Q: An aspartate sits on a helix of the target, acyl-CoA-binding protein from Thiomicrorhabdus, with a valine and a leucine one turn along. How does a nanobody meet that surface?

The target sequence is: MSTPEPQNLSEALELYNDLYALTSQTQGFPYAEECLLSALYRQATIGDCIGSRPSRKEYFERHKFDVWHELKGMPQEDAEVLFIQELMRVNQELTQTIETTAA

The starting nanobody is: QVKLQESGGGLVQPGESLTLSCAVSVRLSDFYIVGWYRQAPGKQREMVASIWLKGLAFYLDSVKGRFTVSRDNTKNTVKLQMNSLKPEDTAIYYCNAVRVSSGTLYDYWGQGTQVTVSS

In silico complex, binder last:
């Protein structure tokens, strides 16, 4: 069963939320992929990284910020298409992993 | 024209190592994402490793700790170091490069190189 590719950021967020809910019944959303998708979303909606780096105690938020910082210079329109592409790759990977693991 | 040429595949024993190389005919720094996919007989093609322009890398769970992807933007080369190879790593490995310009995504693929790990 293939999932239709989202045509815009709003549709992509709906798919992301569905995937997040699906993964809550297994190992959860993959950490590195969540950080990347968060960064691409912020780059697409805000642009280059702004604000202060989160403290060491907030290590997940800090890592998401750091990945966003590494995208500096990427045009917002490019970040949008990359967000959608990476979301579809993660969707395919997670759907295959859930079916294979039978957990 | 963008061309991707893989090399380094072959037949090896379990536990051995291989290095795949991909030569890219244009500036590698023009590509946000480059990496490797593989396809075994009867299976869907899957992403094995990807590496972003600034060096952030992602790996298929089953290869984490064994495979390392790298890109050399000076030599226009993408490499996949494959250690501790297992029979389940047997597949055709494809180099992939992604360029995005003005909101349009362009996806490029090599012809593939066979990796066979004896069972």
């Amino acid at each position: 069963m293939s999932t239709p590719e989202p045509q815009n950021l709003s549709e992509a967020l709906e798919l992301y939320n569905d995937l997040y809910a699906l993964t809550s019944q297994t190992q959860g959303f993959p950490y590195a992929e969540e950080c990347l998708l968060s960064a691409l979303y912020r780059q697409a909606t805000i642009g280059d990284c702004i604000g202060s780096r989160p403290s060491r105690k907030e290590y997940f938020e800090r890592h998401k910020f750091d990945v966003w910082h590494e995208l500096k210079g990427m045009p917002q329109e490019d970040a949008e298409v990359l967000f959608i592409q990476e979301l579809m790759r993660v969707n395919q990977e997670l759907t295959q992993t859930i079916e294979t693991t039978a957990a | 024209q963008v061309k991707l040429q893989e090399s380094g595949g072959g037949l090896v024993q379990p536990g051995e190592s291989l290095t795949l190389s991909c030569a890219v005919s244009v500036r590698l720094s023009d590509f946000y994402i480059v990496g490797w996919y593989r396809q075994a007989p009867g299976k869907q093609r899957e992403m094995v490793a990807s590496i972003w322009l600034k060096g952030l890398a992602f790996y298929l769970d089953s290869v984490k700790g064994r495979f390392t992807v790298s890109r050399d933007n000076t030599k226009n080369t993408v490499k996949l170091q494959m250690n501790s190879l297992k029979p389940e790593d047997t597949a055709i490995y494809y180099c992939n490069a992604v360029r995005v310009s003005s909101g349009t995504l362009y996806d490029y693929w090599g012809q593939g190189t066979q990796v066979t790990v004896s069972s």

A: The aspartate is D78, with numbering sequential along each chain. It hydrogen-bonds to the binder's Y32 in CDR1 and to the backbone of S102 and G103 in CDR3. Nearby, CDR2 rests against a largely hydrophobic patch that includes the target's L36, L40 and V67. All structures and binding effects here are computed, not measured.

Q: The first round is G103Y. The binder's glycine touches D78 through a backbone hydrogen bond. What does tyrosine do there?

A: It brings a large predicted loss, with no reliable pose to inspect. A bulky ring may not fit where CDR3 runs so close to the helix.

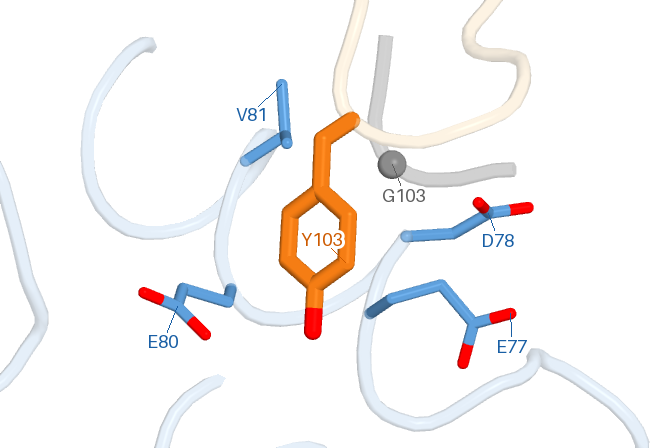
G103Y near target E77, D78, E80 and V81, with the old side chain gray, the new one orange and target residues blue. Throughout, dashed lines are the polar contacts of just the one model drawn; the text follows the consensus of the predictions, so the two can differ.

Q: The binder's V100 lies against the target's D78, V81 and L82. What about V100S?

A: This is a far poorer predicted binder, and its placement is uncertain. Serine is small and polar, so it probably cannot cover V81 and L82 as valine does.

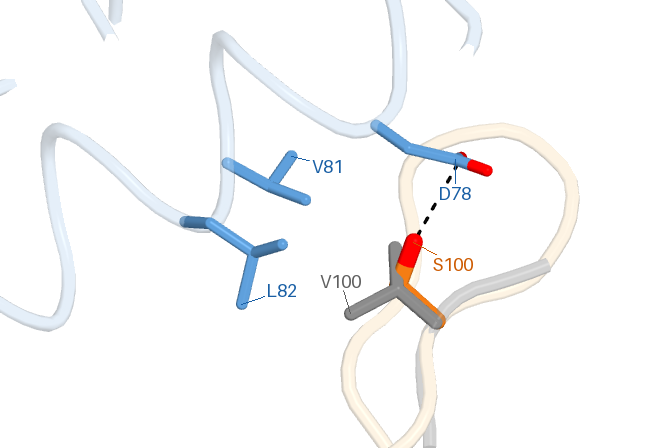
V100S beside target D78, V81 and L82.

Q: The binder's Y32 contacts M74, D78 and L82 and hydrogen-bonds to D78, while S101 only grazes D78. How does Y32V+S101N fare?

A: The pair is a predicted loss and yields no dependable structure. Valine lacks tyrosine's reach and hydroxyl, which makes it the likelier cause, but the substitutions are not separated.

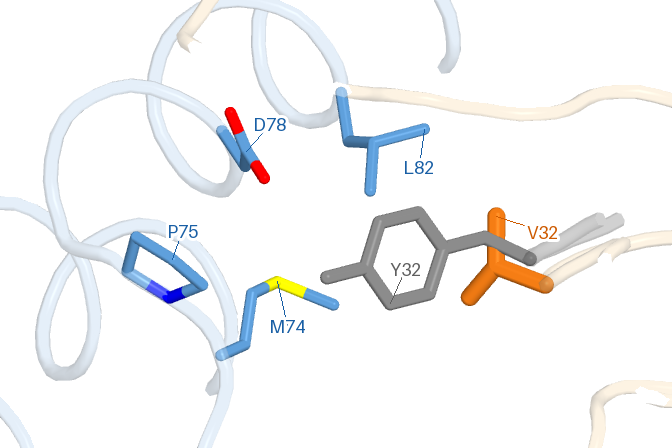
Y32V with target M74, P75, D78 and L82.

Q: V100Y puts a larger side chain in valine's place against D78, V81 and L82. What happens?

A: The predicted loss is large, and the pose is unresolved. Taken with the serine result, this suggests that the spot needs something both nonpolar and compact.

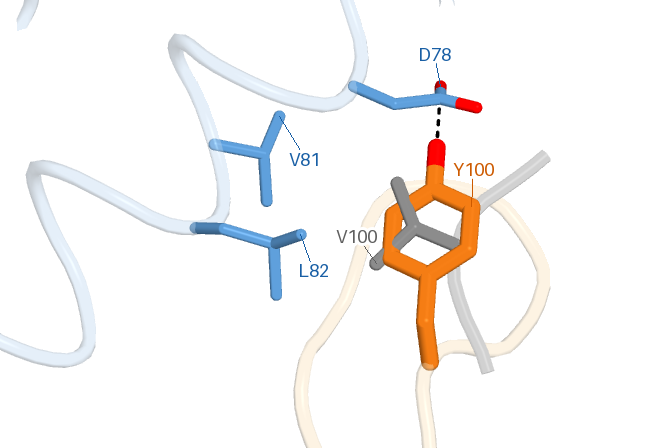
V100Y beside target D78, V81 and L82.

Q: The binder's S102 bonds to D78 through its backbone. What follows from S102G?

A: A poorer predicted binder, with no trustworthy pose. Glycine still has the backbone groups, but its flexibility may make the loop harder to hold in position.

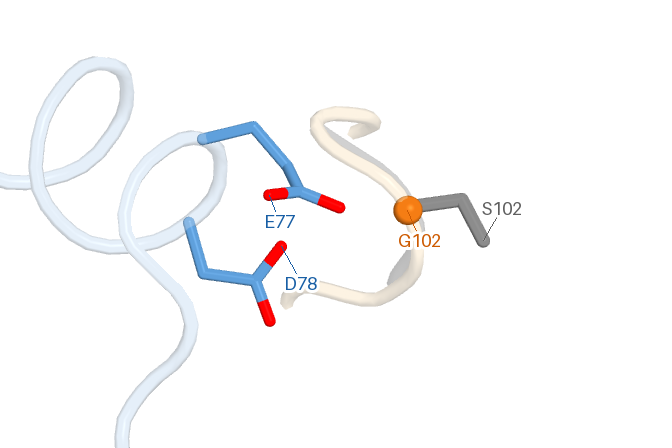
S102G near target E77 and D78.

Q: In CDR2, W52 contacts the target's L36, L40, L71 and E86, and L56 touches V67. What does W52R+L56V do?

A: It produces a large predicted loss and no clear binding arrangement. Arginine might pair with E86, but it also brings a charge among three leucines, which is plausibly costly. The shorter valine could contribute too.

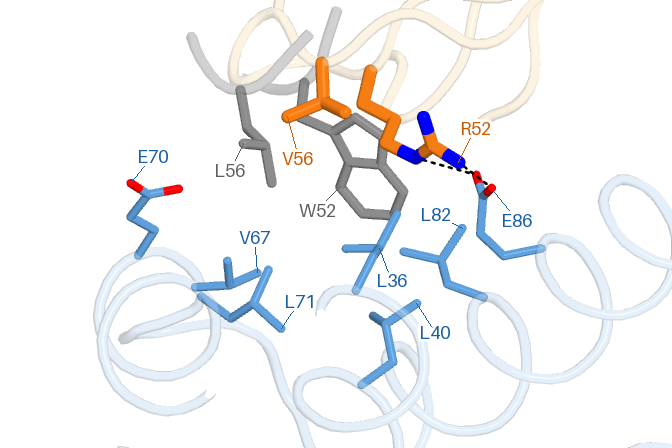
W52R+L56V among target L36, L40, V67, E70, L71, L82 and E86.

Q: S102N again replaces the serine whose backbone bonds to D78. What is the outcome?

A: Predicted binding is about the same. Asparagine only brushes E77 and D78, and a hydrogen bond from the binder's framework Q44 to the target's Q96 disappears. Neither original bond seems indispensable.

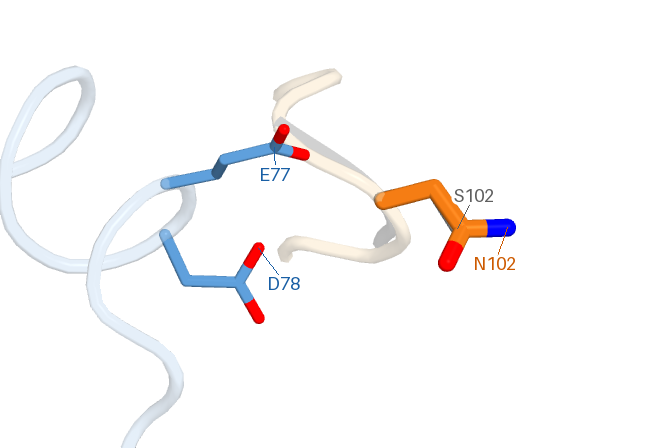
S102N near target E77 and D78.

Q: And S102K, which puts a positive charge at that same backbone contact with D78?

A: Predicted binding is essentially unchanged. Lysine keeps the backbone bond but forms no salt bridge in the model. Since serine, asparagine and lysine all serve, having a side chain may matter more than which one. The starting design remains the current lead.

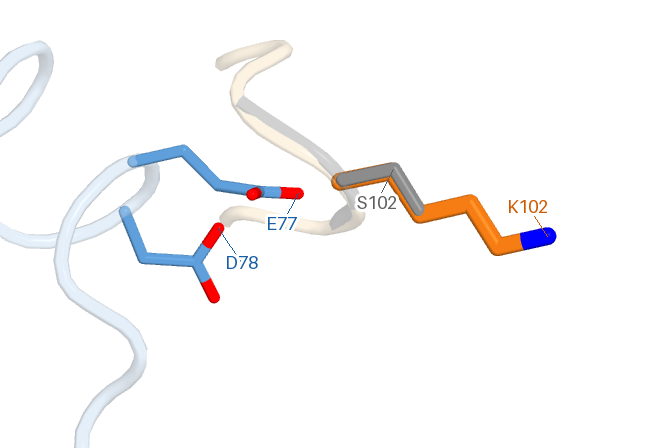
S102K near target E77 and D78.

Q: L56F+V100Y enlarges two binder residues, the leucine on V67 and the valine on D78, V81 and L82. How does that go?

A: The result is a much poorer predicted binder that cannot be placed with confidence. V100Y alone already gives a large predicted loss, so this says little about phenylalanine at position 56.

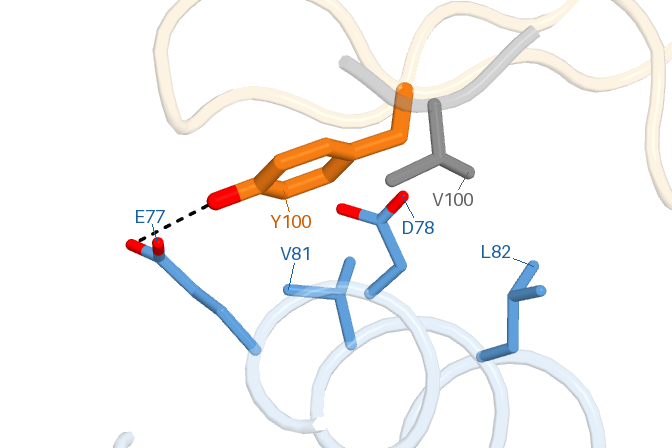
V100Y with target E77, D78, V81 and L82.

Q: The binder's L56 touches V67, and F58 lies on A32, E33 and L36. What about L56I+F58L?

A: This is a better predicted binder and becomes the current lead. I56 keeps V67 and adds E70, while L58 meets the same three residues as phenylalanine did. These aliphatic shapes may sit more comfortably against the helices, though neither substitution can be credited alone.

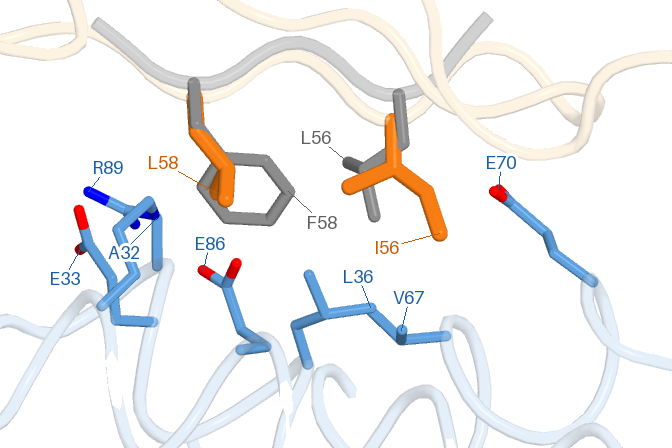
L56I+F58L with target A32, E33, L36, V67, E70, E86 and R89.

Q: In the current lead, W52 contacts L36, L40, L82 and E86. What does W52L change?

A: It gives a predicted gain and is carried forward. The pose shifts, and L52 contacts L36 and E70. The binder's framework Y37 now rests on the target's R89 and hydrogen-bonds to it, M47 moves from R89 to E33, and I33 leaves L82. Leucine keeps the position hydrophobic, and the benefit may come from the overall repositioning.

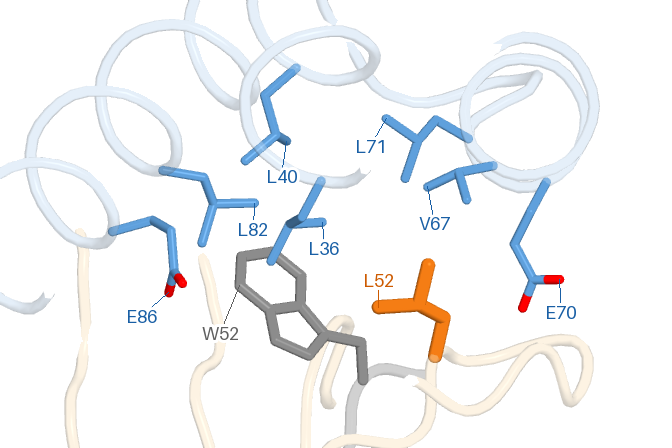
W52L among target L36, L40, V67, E70, L71, L82 and E86.

Q: The binder's G55 now makes a backbone hydrogen bond to the target's E70. What comes of G55S?

A: A predicted gain, so serine joins the current lead. Its side chain hydrogen-bonds to E70, and a hydroxyl is a natural partner for a carboxylate. The pose also shifts again: the binder's L53 reaches L71, L58 picks up E33, M47 returns from E33 to R89, and Y37 lets go of R89. The new bond may therefore be only part of the reason.

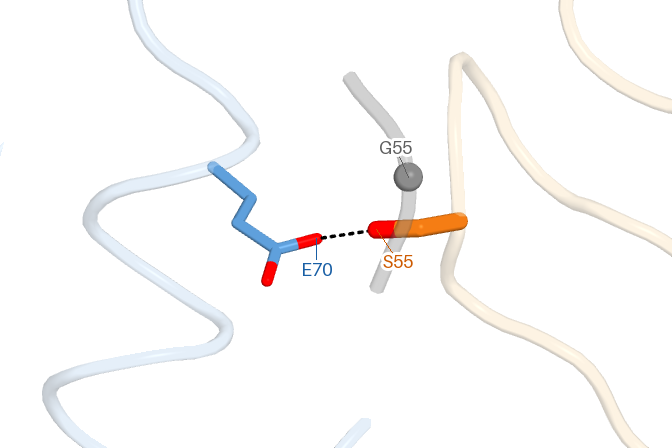
G55S beside target E70.

Q: L58V shortens the binder's leucine on A32, E33 and L36. How does it compare?

A: It is a far poorer predicted binder. Valine retains only E33, and a new contact between the binder's L52 and the target's L71 does not compensate. Phenylalanine and leucine both reach A32 and L36, so valine is probably too short.

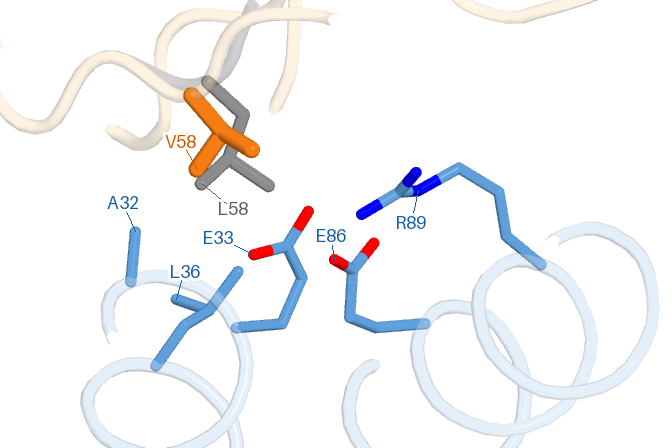
L58V with target A32, E33, L36, E86 and R89.

Q: The binder's I33 is back against L82, and L53 touches L71. What does I33T+L53I do?

A: Together they cause a large predicted loss, leaving the pose in doubt. Threonine brings a hydroxyl to a hydrophobic contact, and isoleucine branches closer to the backbone than leucine. Either could disturb the fit.

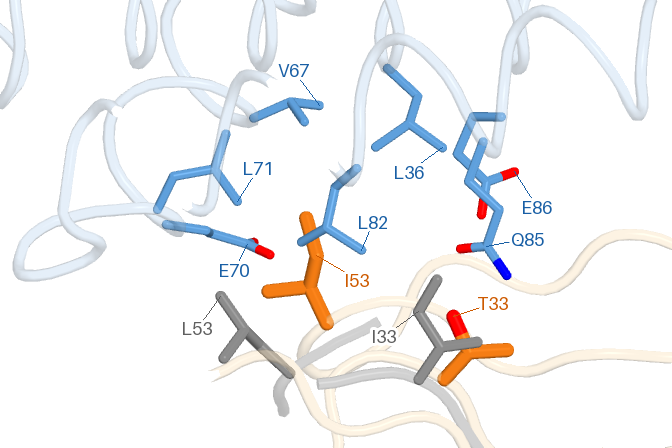
I33T+L53I with target L36, V67, E70, L71, L82, Q85 and E86.

Q: Y32H+V98A replaces the tyrosine that contacts M74, D78 and L82, along with a CDR3 valine on the target's Q85. What is the verdict?

A: Again the predicted loss is large, and no reliable pose emerges. Histidine may not reach D78 as tyrosine's hydroxyl does, and alanine offers Q85 less surface. Both designs lacking Y32 fare worse, but each carries a second substitution.

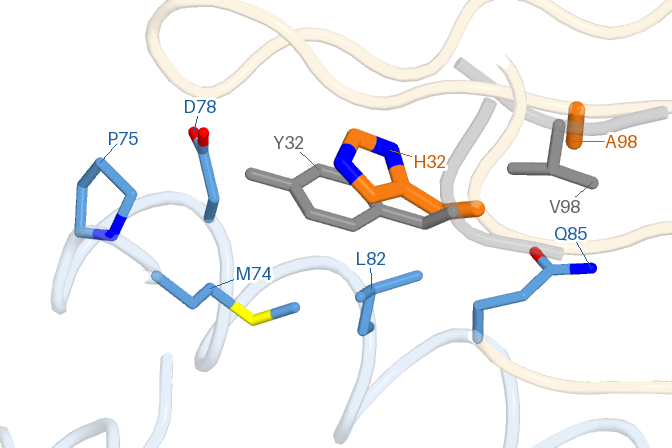
Y32H+V98A with target M74, P75, D78, L82 and Q85.

Q: The binder's L105 in CDR3 also rests on Q85. What about L105F?

A: This one is a poorer predicted binder. Phenylalanine keeps Q85 and adds V81, so the contacts do not explain the result. Touching more of the target is no guarantee of a better fit.

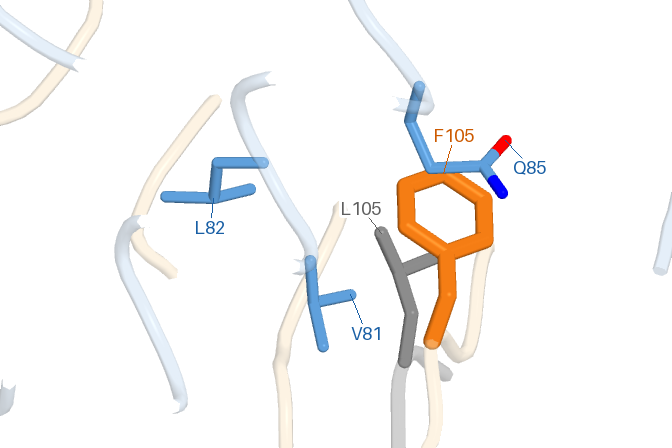
L105F beside target V81, L82 and Q85.

Q: By now the binder's L52 only skims L36, L71 and M74, while L105 still lies on Q85. How does L52W+L105Y fare?

A: The combination is a better predicted binder and becomes the current lead. W52 spans L36, L40, L82 and E86, and Y105 covers V81, L82 and Q85. The backbones of the binder's K54 and S55 also gain hydrogen bonds to E70.

Tryptophan may refill space that leucine has come to leave open. Yet removing it earlier is a predicted gain, and a ring at 105 alone is a predicted loss as phenylalanine. The preferences probably depend on the surrounding residues and pose, and neither substitution can take sole credit.

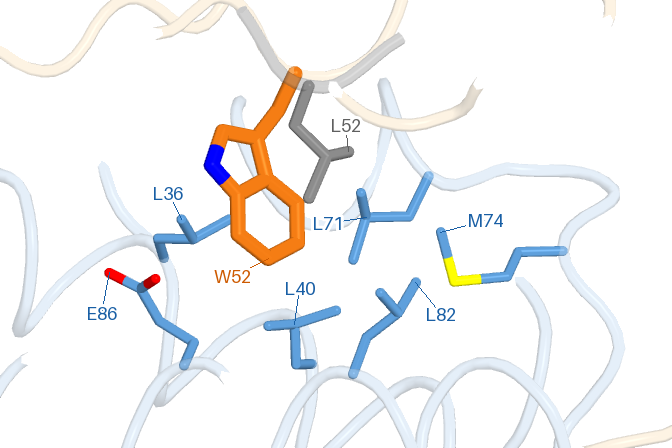
L52W among target L36, L40, L71, M74, L82 and E86.

Q: G103S adds a small side chain to the glycine whose backbone bonds to D78. What is the effect?

A: There is no appreciable change in predicted binding, and the current lead keeps glycine. Serine makes only light contact with E77, D78 and V81. Compared with tyrosine, this suggests room for a small residue but not a bulky one.

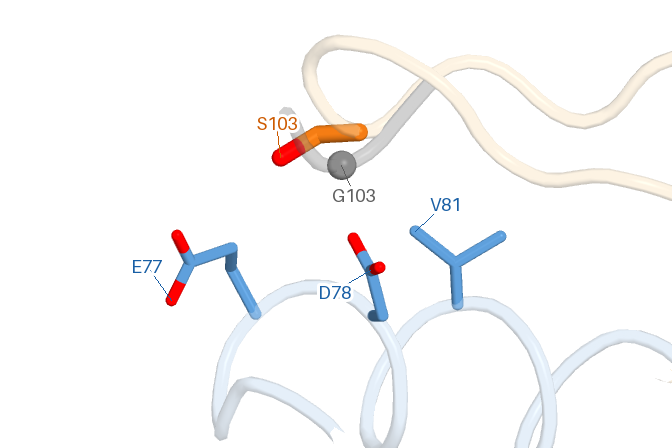
G103S near target E77, D78 and V81.

Q: Which design is best overall?

A: The one that emerges from L52W+L105Y. It differs from the start by G55S+L56I+F58L+L105Y, with W52 restored. It is a far better predicted binder than the starting design, and its interface is modelled with confidence.

Its sequence is: QVKLQESGGGLVQPGESLTLSCAVSVRLSDFYIVGWYRQAPGKQREMVASIWLKSIALYLDSVKGRFTVSRDNTKNTVKLQMNSLKPEDTAIYYCNAVRVSSGTYYDYWGQGTQVTVSS

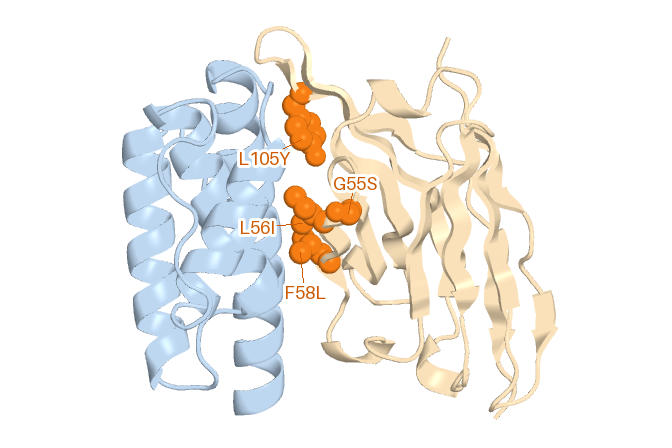
The whole final complex, with the target pale blue, the binder pale orange and side chains that differ from the start as orange spheres.

Q: What does this target want from a binder?

A: The predictions favor nonpolar coverage of two patches, each with hydrogen bonds to an adjacent acidic residue. Around the target's D78, V81 and L82, they favor a compact hydrophobic valine at binder position 100, tyrosine at 32 to bond to D78, and glycine or serine at 103. Position 102 accepts several polar side chains. Tyrosine at 105 extends the coverage to Q85, with support only in combination with W52.

Across the target's L36, L40, V67 and L71, they favor hydrophobic CDR2 residues: tryptophan or leucine at 52 depending on context, leucine at 53, isoleucine at 56, and leucine at 58 to reach A32 and L36. Serine at 55 supplies a hydroxyl for E70. At the edge, the binder's framework M47 and Q44 meet R89 and Q92.

The predictions disfavor serine or tyrosine at 100, bulk at 103, glycine at 102, valine at 58 and phenylalanine alone at 105. On the weaker evidence of paired substitutions, they also argue against putting a charge at 52, replacing Y32, or combining threonine at 33 with isoleucine at 53.